A proline on a surface loop sits at the heart of our site on LAMTOR5, a subunit of the Ragulator complex. We approach it with a nanobody. Nothing here has been assayed: the structures and all effects on binding are a model's predictions.

Here is the target: MEAALEQHLEDTMKNPSIVGVLCTDSQGLSLGCCGSLSDKHAGVISILPQYAAKLTSDPTDVPVVCLESDNGIVMIQKHDHLTVAVHKVTS

And the starting nanobody: QLQLVESGGGLVQAGGSMRLSCAASGTVDFLQAGWHRQAPGKQRELVAKIVLDWILYDDSVKGRFTISRDNTKNTVYLQMNSLKVEDTAVYYCAAVDSSDPNRLYWGQGTQVTVSS

Co-folded model of the target and the binder:
Amino acid sequence: MEAALEQHLEDTMKNPSIVGVLCTDSQGLSLGCCGSLSDKHAGVISILPQYAAKLTSDPTDVPVVCLESDNGIVMIQKHDHLTVAVHKVTS
Amino acid sequence: QLQLVESGGGLVQAGGSMRLSCAASGTVDFLQAGWHRQAPGKQRELVAKIVLDWILYDDSVKGRFTISRDNTKNTVYLQMNSLKVEDTAVYYCAAVDSSDPNRLYWGQGTQVTVSS
Repeated sequence: MEAALEQHLEDTMKNPSIVGVLCTDSQGLSLGCCGSLSDKHAGVISILPQYAAKLTSDPTDVPVVCLESDNGIVMIQKHDHLTVAVHKVTS
Repeated sequence: QLQLVESGGGLVQAGGSMRLSCAASGTVDFLQAGWHRQAPGKQRELVAKIVLDWILYDDSVKGRFTISRDNTKNTVYLQMNSLKVEDTAVYYCAAVDSSDPNRLYWGQGTQVTVSS
């Protein structure tokens, strides 16, 4: 349900180290976003773990893509038909 | 190193208003700024957060509290209206400067006491 997803994303944003969150479907459609991540990021975020999966030979090893930069860390993980990205800063 | 100093706290009667300020020690472009509070015996909890143009309020304060920032003054504000006794807590400012987003800074806190 869309309201339940939005509440979950907002709950995630309550962590003071988290500055953005985005959830997309398998086709790159934004299902919800908060903070520093927006709908325009959904396409790229949905694709990254799909390409990263080509680097693993173990089908039980679901890759998490971590983009570390001067702007913090964006962690991207695919769960079934959903891809979730979290933009985190360190303390 | 960025230092955050809260001010504006104190004693107020229920139904009253109060404005908290959080001043940064230097020039800052806030990527994120927020207010948290901690009542005795409870965990510190988010009150309000602003990230770029996005704003989140805890359900308990929606419609009563307003977060804002003024980057030209390096200051974040929390306007608190229709105060309730359950708003009594130490209020902490937290911020991330966009020029150093790997650092989350906290202020020392300011006491807000709402009497019935």

Numbering runs sequentially along each chain, not by an antibody scheme. Mutated residues are always the binder's, and the partners they touch are the target's. We compare each variant with the best design so far, the reference.

We begin in CDR2 with L52N and L56Y, where the leucines rest against Ser36 and Glu10, respectively. Predicted affinity is lower. The model cannot place this variant reliably, so neither mutation can be singled out.

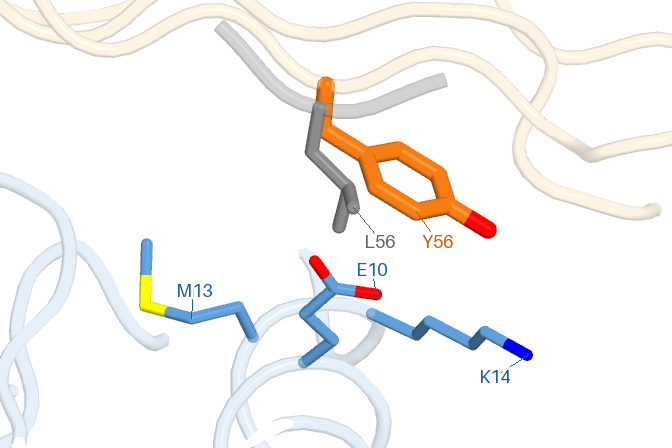
L56Y near target Glu10, with the old side chain gray, the new one orange and target residues blue. Each close-up shows one of several predicted models, with close polar atoms joined by dashes; the description keeps to bonds found in a majority of the models.

Next come V51L and L56I. Val51 nestles among Val19, Gly35 and Ser36, while Leu56 meets Glu10. Predicted affinity is far lower, with no dependable pose. Both mutations preserve hydrophobic character, so shape probably matters.

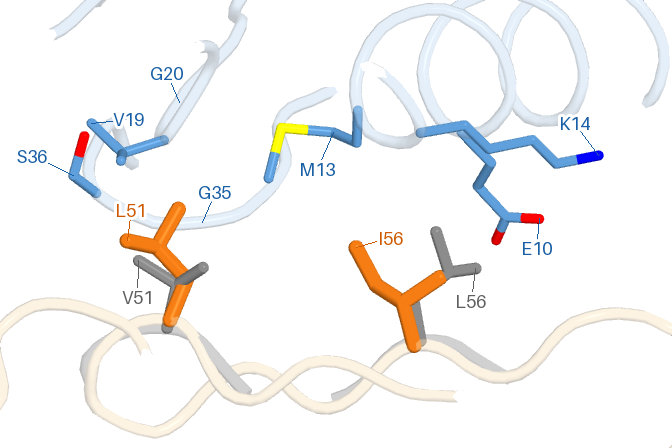
V51L and L56I, overlaid on the reference pose, near target Val19, Ser36 and Glu10.

L56N, R103K and L104F reach into CDR3 as well. Leu56 touches Glu10, Arg103 pairs backbones with Thr90, and Leu104 leans on our proline, Pro16. The result is much lower predicted affinity, and the placement is too uncertain to say why.

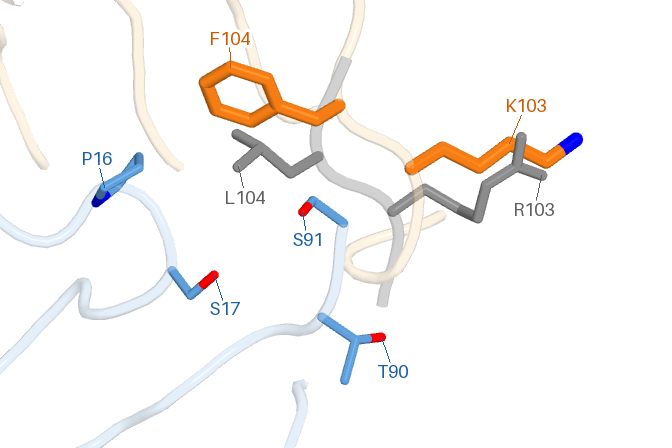
L104F and R103K beside target Pro16 and Thr90.

Now take Q32L with W54Y. Gln32, in CDR1, hydrogen-bonds to the Pro16 backbone and touches Val19; Trp54, in CDR2, covers Met13, Cys34 and Gly35. Predicted affinity comes out far lower, without a trustworthy pose. Losing the amide, shrinking the ring, or both could be responsible.

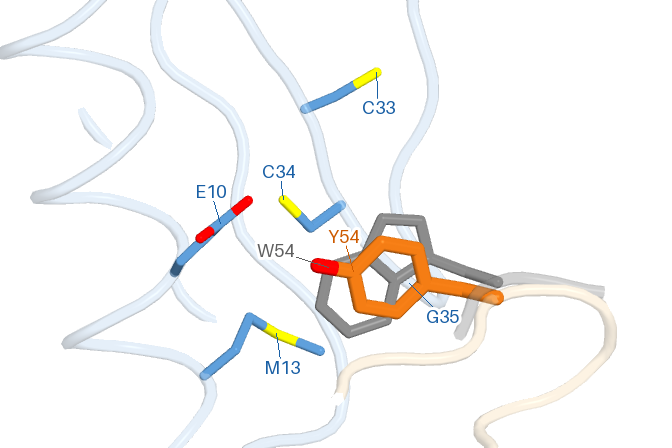
W54Y near target Met13, Cys34 and Gly35.

N102R changes a CDR3 asparagine whose backbone hydrogen-bonds to Thr90. Predicted affinity is higher, and this becomes the reference. Arg102 keeps that bond, adds backbone pairing with Thr90 and lies against Asp70, whose negative charge plausibly suits it.

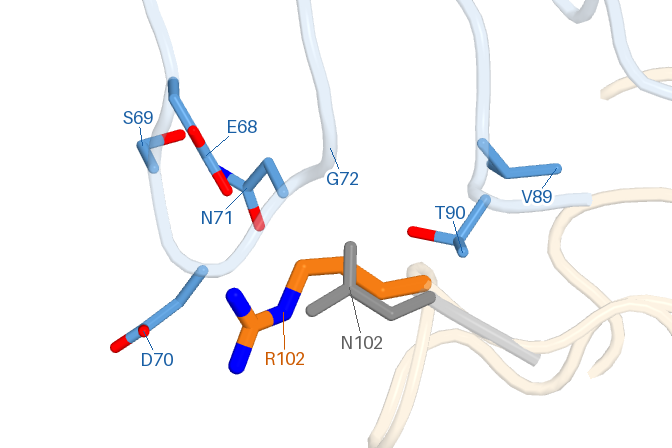
N102R near target Asp70 and Thr90.

On that background we try Q32G, W54Y and R102D, altering the contacts with Pro16 and Val19, the Met13 patch, and Asp70 and Thr90. This variant has lower predicted affinity. Tyr54 covers the same patch, Asp102 bonds to Thr90 and the Gly72 backbone, and the binder's His36 reaches Pro16. But Gly32 makes no lasting contact and the Asp70 packing is gone, either of which might explain the loss.

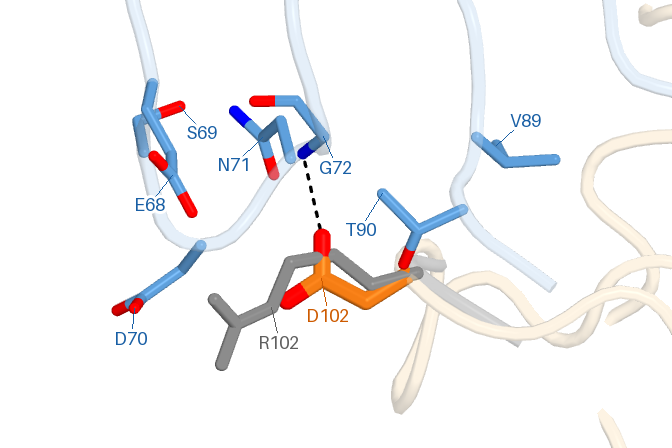
R102D near target Asp70, Gly72 and Thr90.

Consider L56I, V96M and P101N. Leu56 now touches Glu10 and Met13; in CDR3, Val96 meets Val89 and Pro101 meets Asn71. Predicted affinity is much lower. Methionine may be too long here, but there is no reliable pose to check.

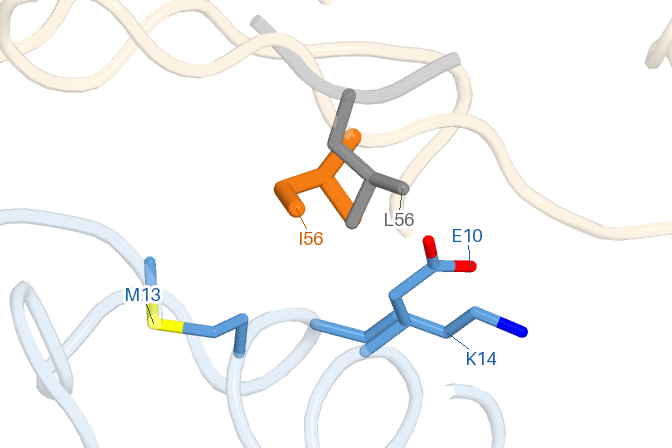
L56I beside target Glu10, Met13 and Lys14.

D58W replaces a CDR2 aspartate that only grazes Lys14. Predicted affinity is lower, although Trp58 settles against Lys14 and the binder's Leu104 gains Ser91. The contacts don't explain this one.

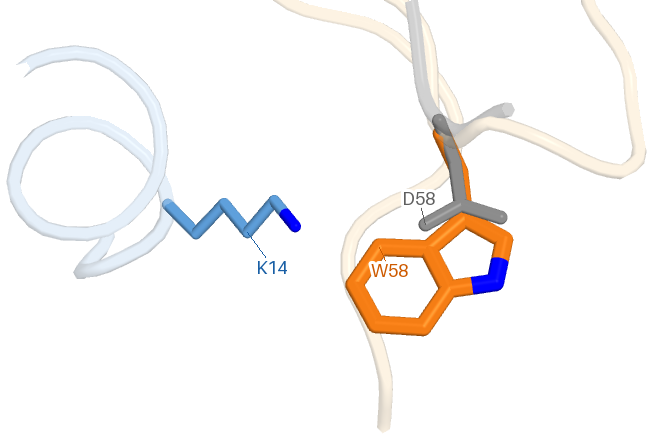
D58W beside target Lys14.

What about P101N and L104V, at the contacts with Asn71 and Pro16? Predicted affinity is higher, so both carry forward. Asn101 stays on Asn71, Val104 merely brushes Pro16, Ser17 and Val89, and the binder's Leu31 picks up Val19. Its Arg102 leaves Asp70. Removing the proline may let the loop resettle, though the two mutations are not separated here.

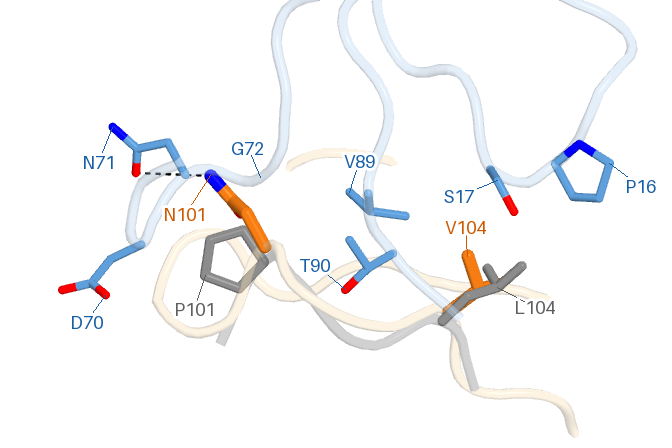
P101N and L104V near target Asn71, Pro16 and Val89.

N101P and R102N restore two starting residues, where Asn101 touches Asn71 and the Arg102 backbone now bonds to Ser91. We get far lower predicted affinity. Pro101 keeps Asn71, but Asn102 only skims the surface, and the binder's Val51 loses Ser36. With valine at 104, this loop seems poorly anchored.

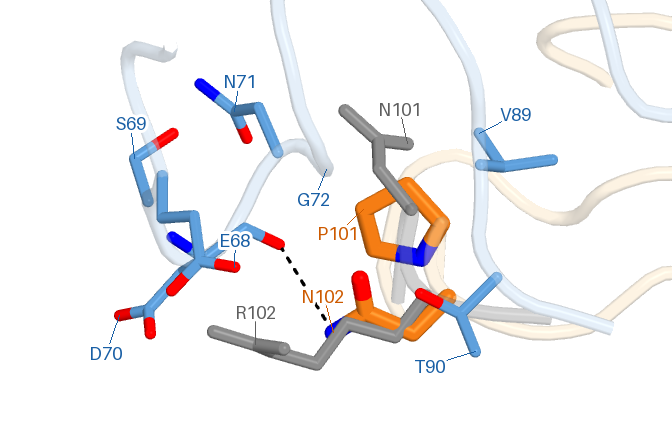
R102N and N101P near target Asp70, Asn71 and Thr90.

N101D, R102N and V104L change those same contacts with Asn71 and Ser91, plus the light touch around Pro16. Predicted affinity is higher, giving us a new reference. Leu104 presses on Pro16 and Ser91 and pairs backbones with Thr90, which the binder's Arg103 also touches. Asn102 bonds to the Asp70 backbone, while Asp101 hardly reaches Asp70. A better-seated CDR3 is the likely reason.

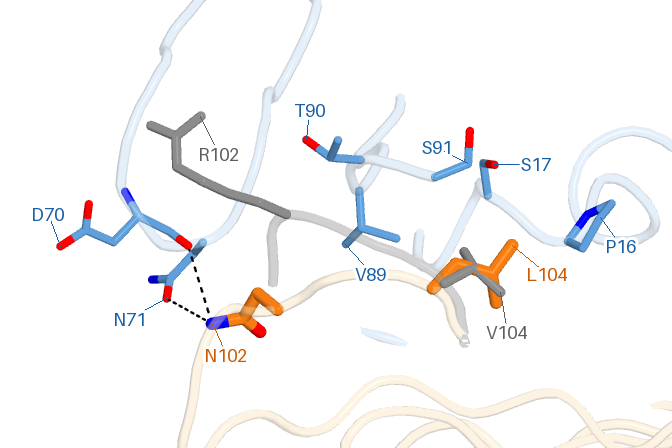
R102N and V104L near target Asp70, Pro16 and Thr90, with the old binder overlaid on the new pose.

Back in CDR2, L52D replaces the leucine lying on Ser36. Predicted affinity is far lower. Asp52 finds no stable partner, and the binder's Val51 and Arg103 lose their packing on Val19 and Thr90. Its Asn102 gains Asn71 and Val89, but its Asp101 comes close to the target's Asp70. Lost packing and repulsion between like charges may both contribute.

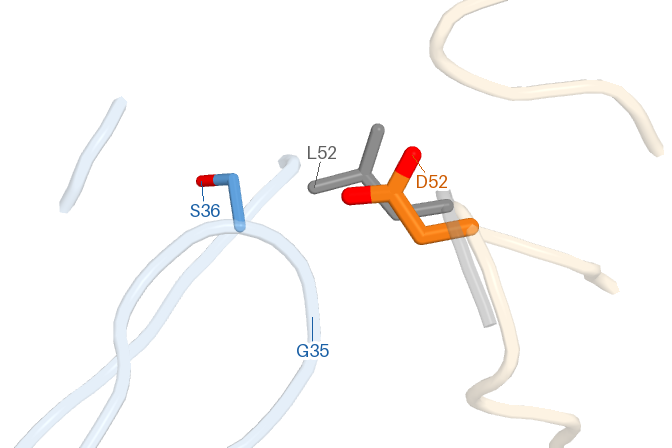
L52D beside target Gly35 and Ser36.

V96A trims the side chain facing Val89, and predicted affinity is lower. Ala96 still reaches Val89, and the binder's Asn102 pairs backbones with Thr90. However, its Leu31 leaves Val19, Gln32 loses the Pro16 bond, and Leu104 leaves Ser91. Valine's bulk may hold its neighbours in position.

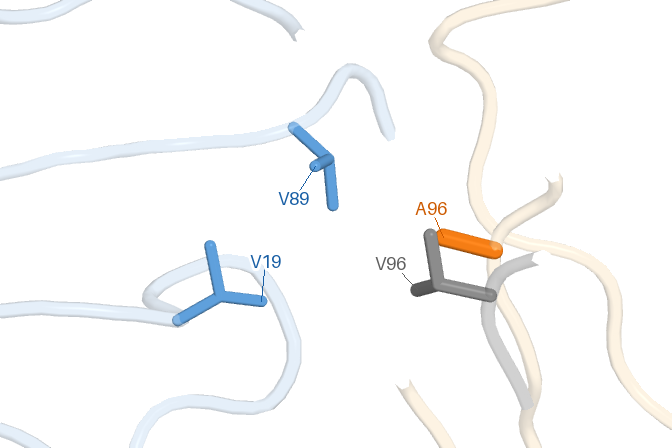
V96A near target Val19 and Val89.

Q32W puts a large ring where glutamine bonds to Pro16 and touches Val19. Much lower predicted affinity follows, with no convincing placement. Tryptophan probably lacks room.

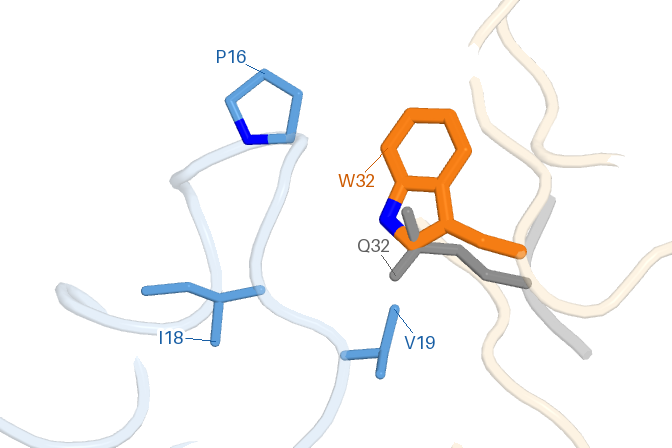
Q32W near target Pro16, Ile18 and Val19.

With N102T and L104G, we change the asparagine bonded to Asp70 and the leucine meeting Pro16, Thr90 and Ser91. Predicted affinity is far lower and the pose uncertain. Glycine would remove packing and loosen the loop, though threonine may contribute too.

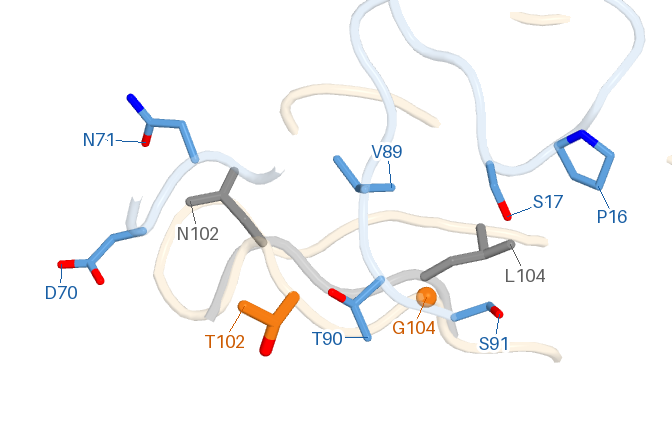
N102T and L104G, overlaid on the reference pose, near target Asp70, Pro16 and Thr90.

V51L and N102I alter the valine among Val19, Gly35 and Ser36 and that same bond to Asp70. Predicted affinity ends up much lower, and the model settles on no pose. Leucine may crowd the site, and isoleucine's side chain cannot hydrogen-bond; we cannot separate the two.

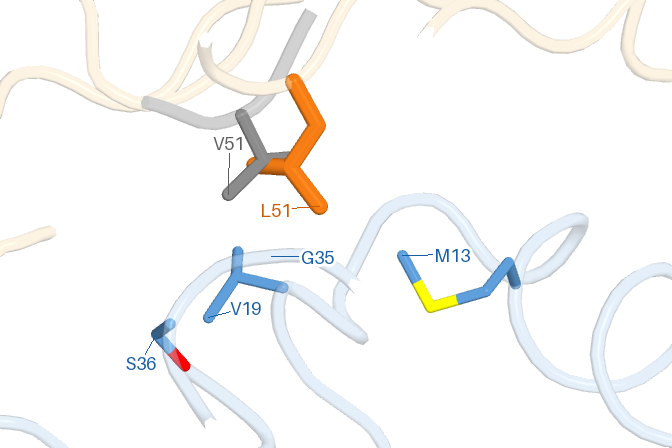
V51L near target Val19, Gly35 and Ser36.

W54I exchanges the ring over Met13, Cys34 and Gly35 for a branched side chain. Predicted affinity is far lower, without a credible pose. Glycine leaves the target's backbone exposed, which probably suits a flat ring; recall that tyrosine kept these contacts.

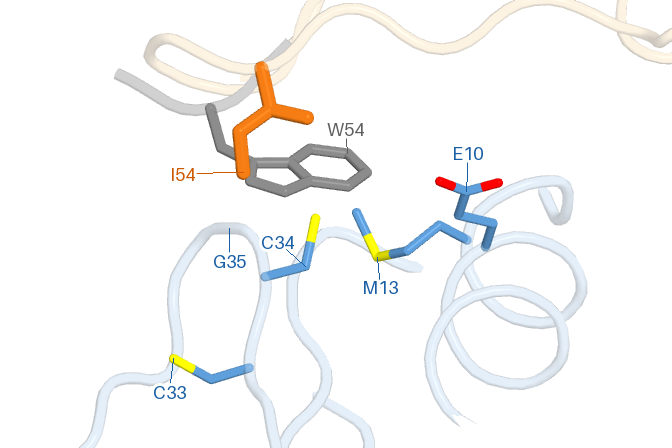
W54I near target Met13, Cys34 and Gly35.

Now Q32L alone, replacing the glutamine at Pro16 and Val19. Predicted affinity is essentially unchanged, and the reference stays. Leu32 keeps Val19 without the hydrogen bond, suggesting that fit matters more than that bond. This casts suspicion on W54Y in their earlier pairing, although CDR3 differed then.

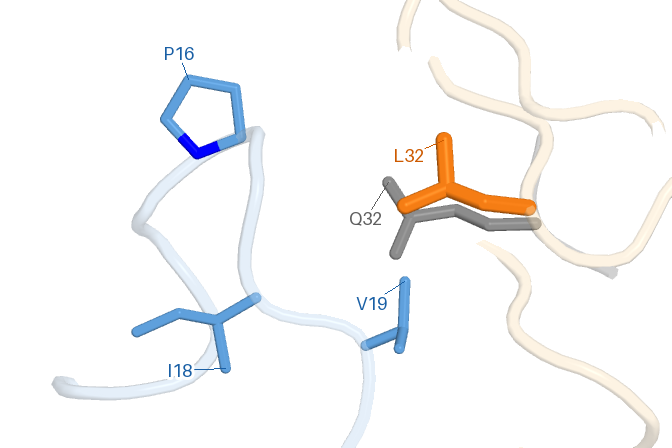
Q32L near target Pro16, Ile18 and Val19.

The best design is therefore the one made by N101D, R102N and V104L: QLQLVESGGGLVQAGGSMRLSCAASGTVDFLQAGWHRQAPGKQRELVAKIVLDWILYDDSVKGRFTISRDNTKNTVYLQMNSLKVEDTAVYYCAAVDSSDDNRLYWGQGTQVTVSS

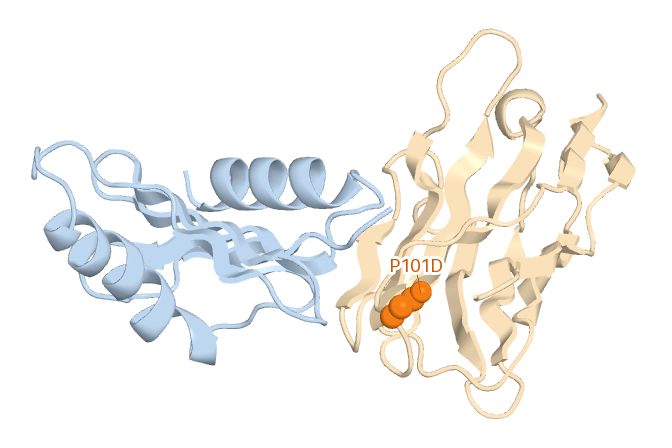
The final complex, with the target pale blue, the binder pale orange and the P101D side chain as orange spheres.

Its modelled interface is confident, and its predicted affinity is far higher than the start's. Yet positions 102 and 104 have returned to their original residues, so the only net mutation is P101D. Since Asp101 scarcely touches the target, its own contacts don't explain the gain, which plausibly comes from how CDR3 sits.

So what does this target want? The predictions favor a binder that surrounds the target's Pro16 with Leu104 and framework His36 and Trp106. Its Lys49 bonds to the backbone of Met13, Asn15 and Ile18, and its Leu46 rests on Lys14, though neither was varied. They favor a medium-sized glutamine or leucine at binder position 32, valine at 96, leucine at 52 and broad, flat tryptophan at 54. Valine at 51 and leucine at 56 also look preferable, but were changed only in combinations. CDR3 does best with aspartate at 101, a polar residue at 102 and its backbone paired with the target's Thr90.

The predictions argue against great bulk at 32, negative charge at 52, losing the ring at 54, trimming 96 and tryptophan at 58. An added contact alone is no assurance of higher predicted affinity.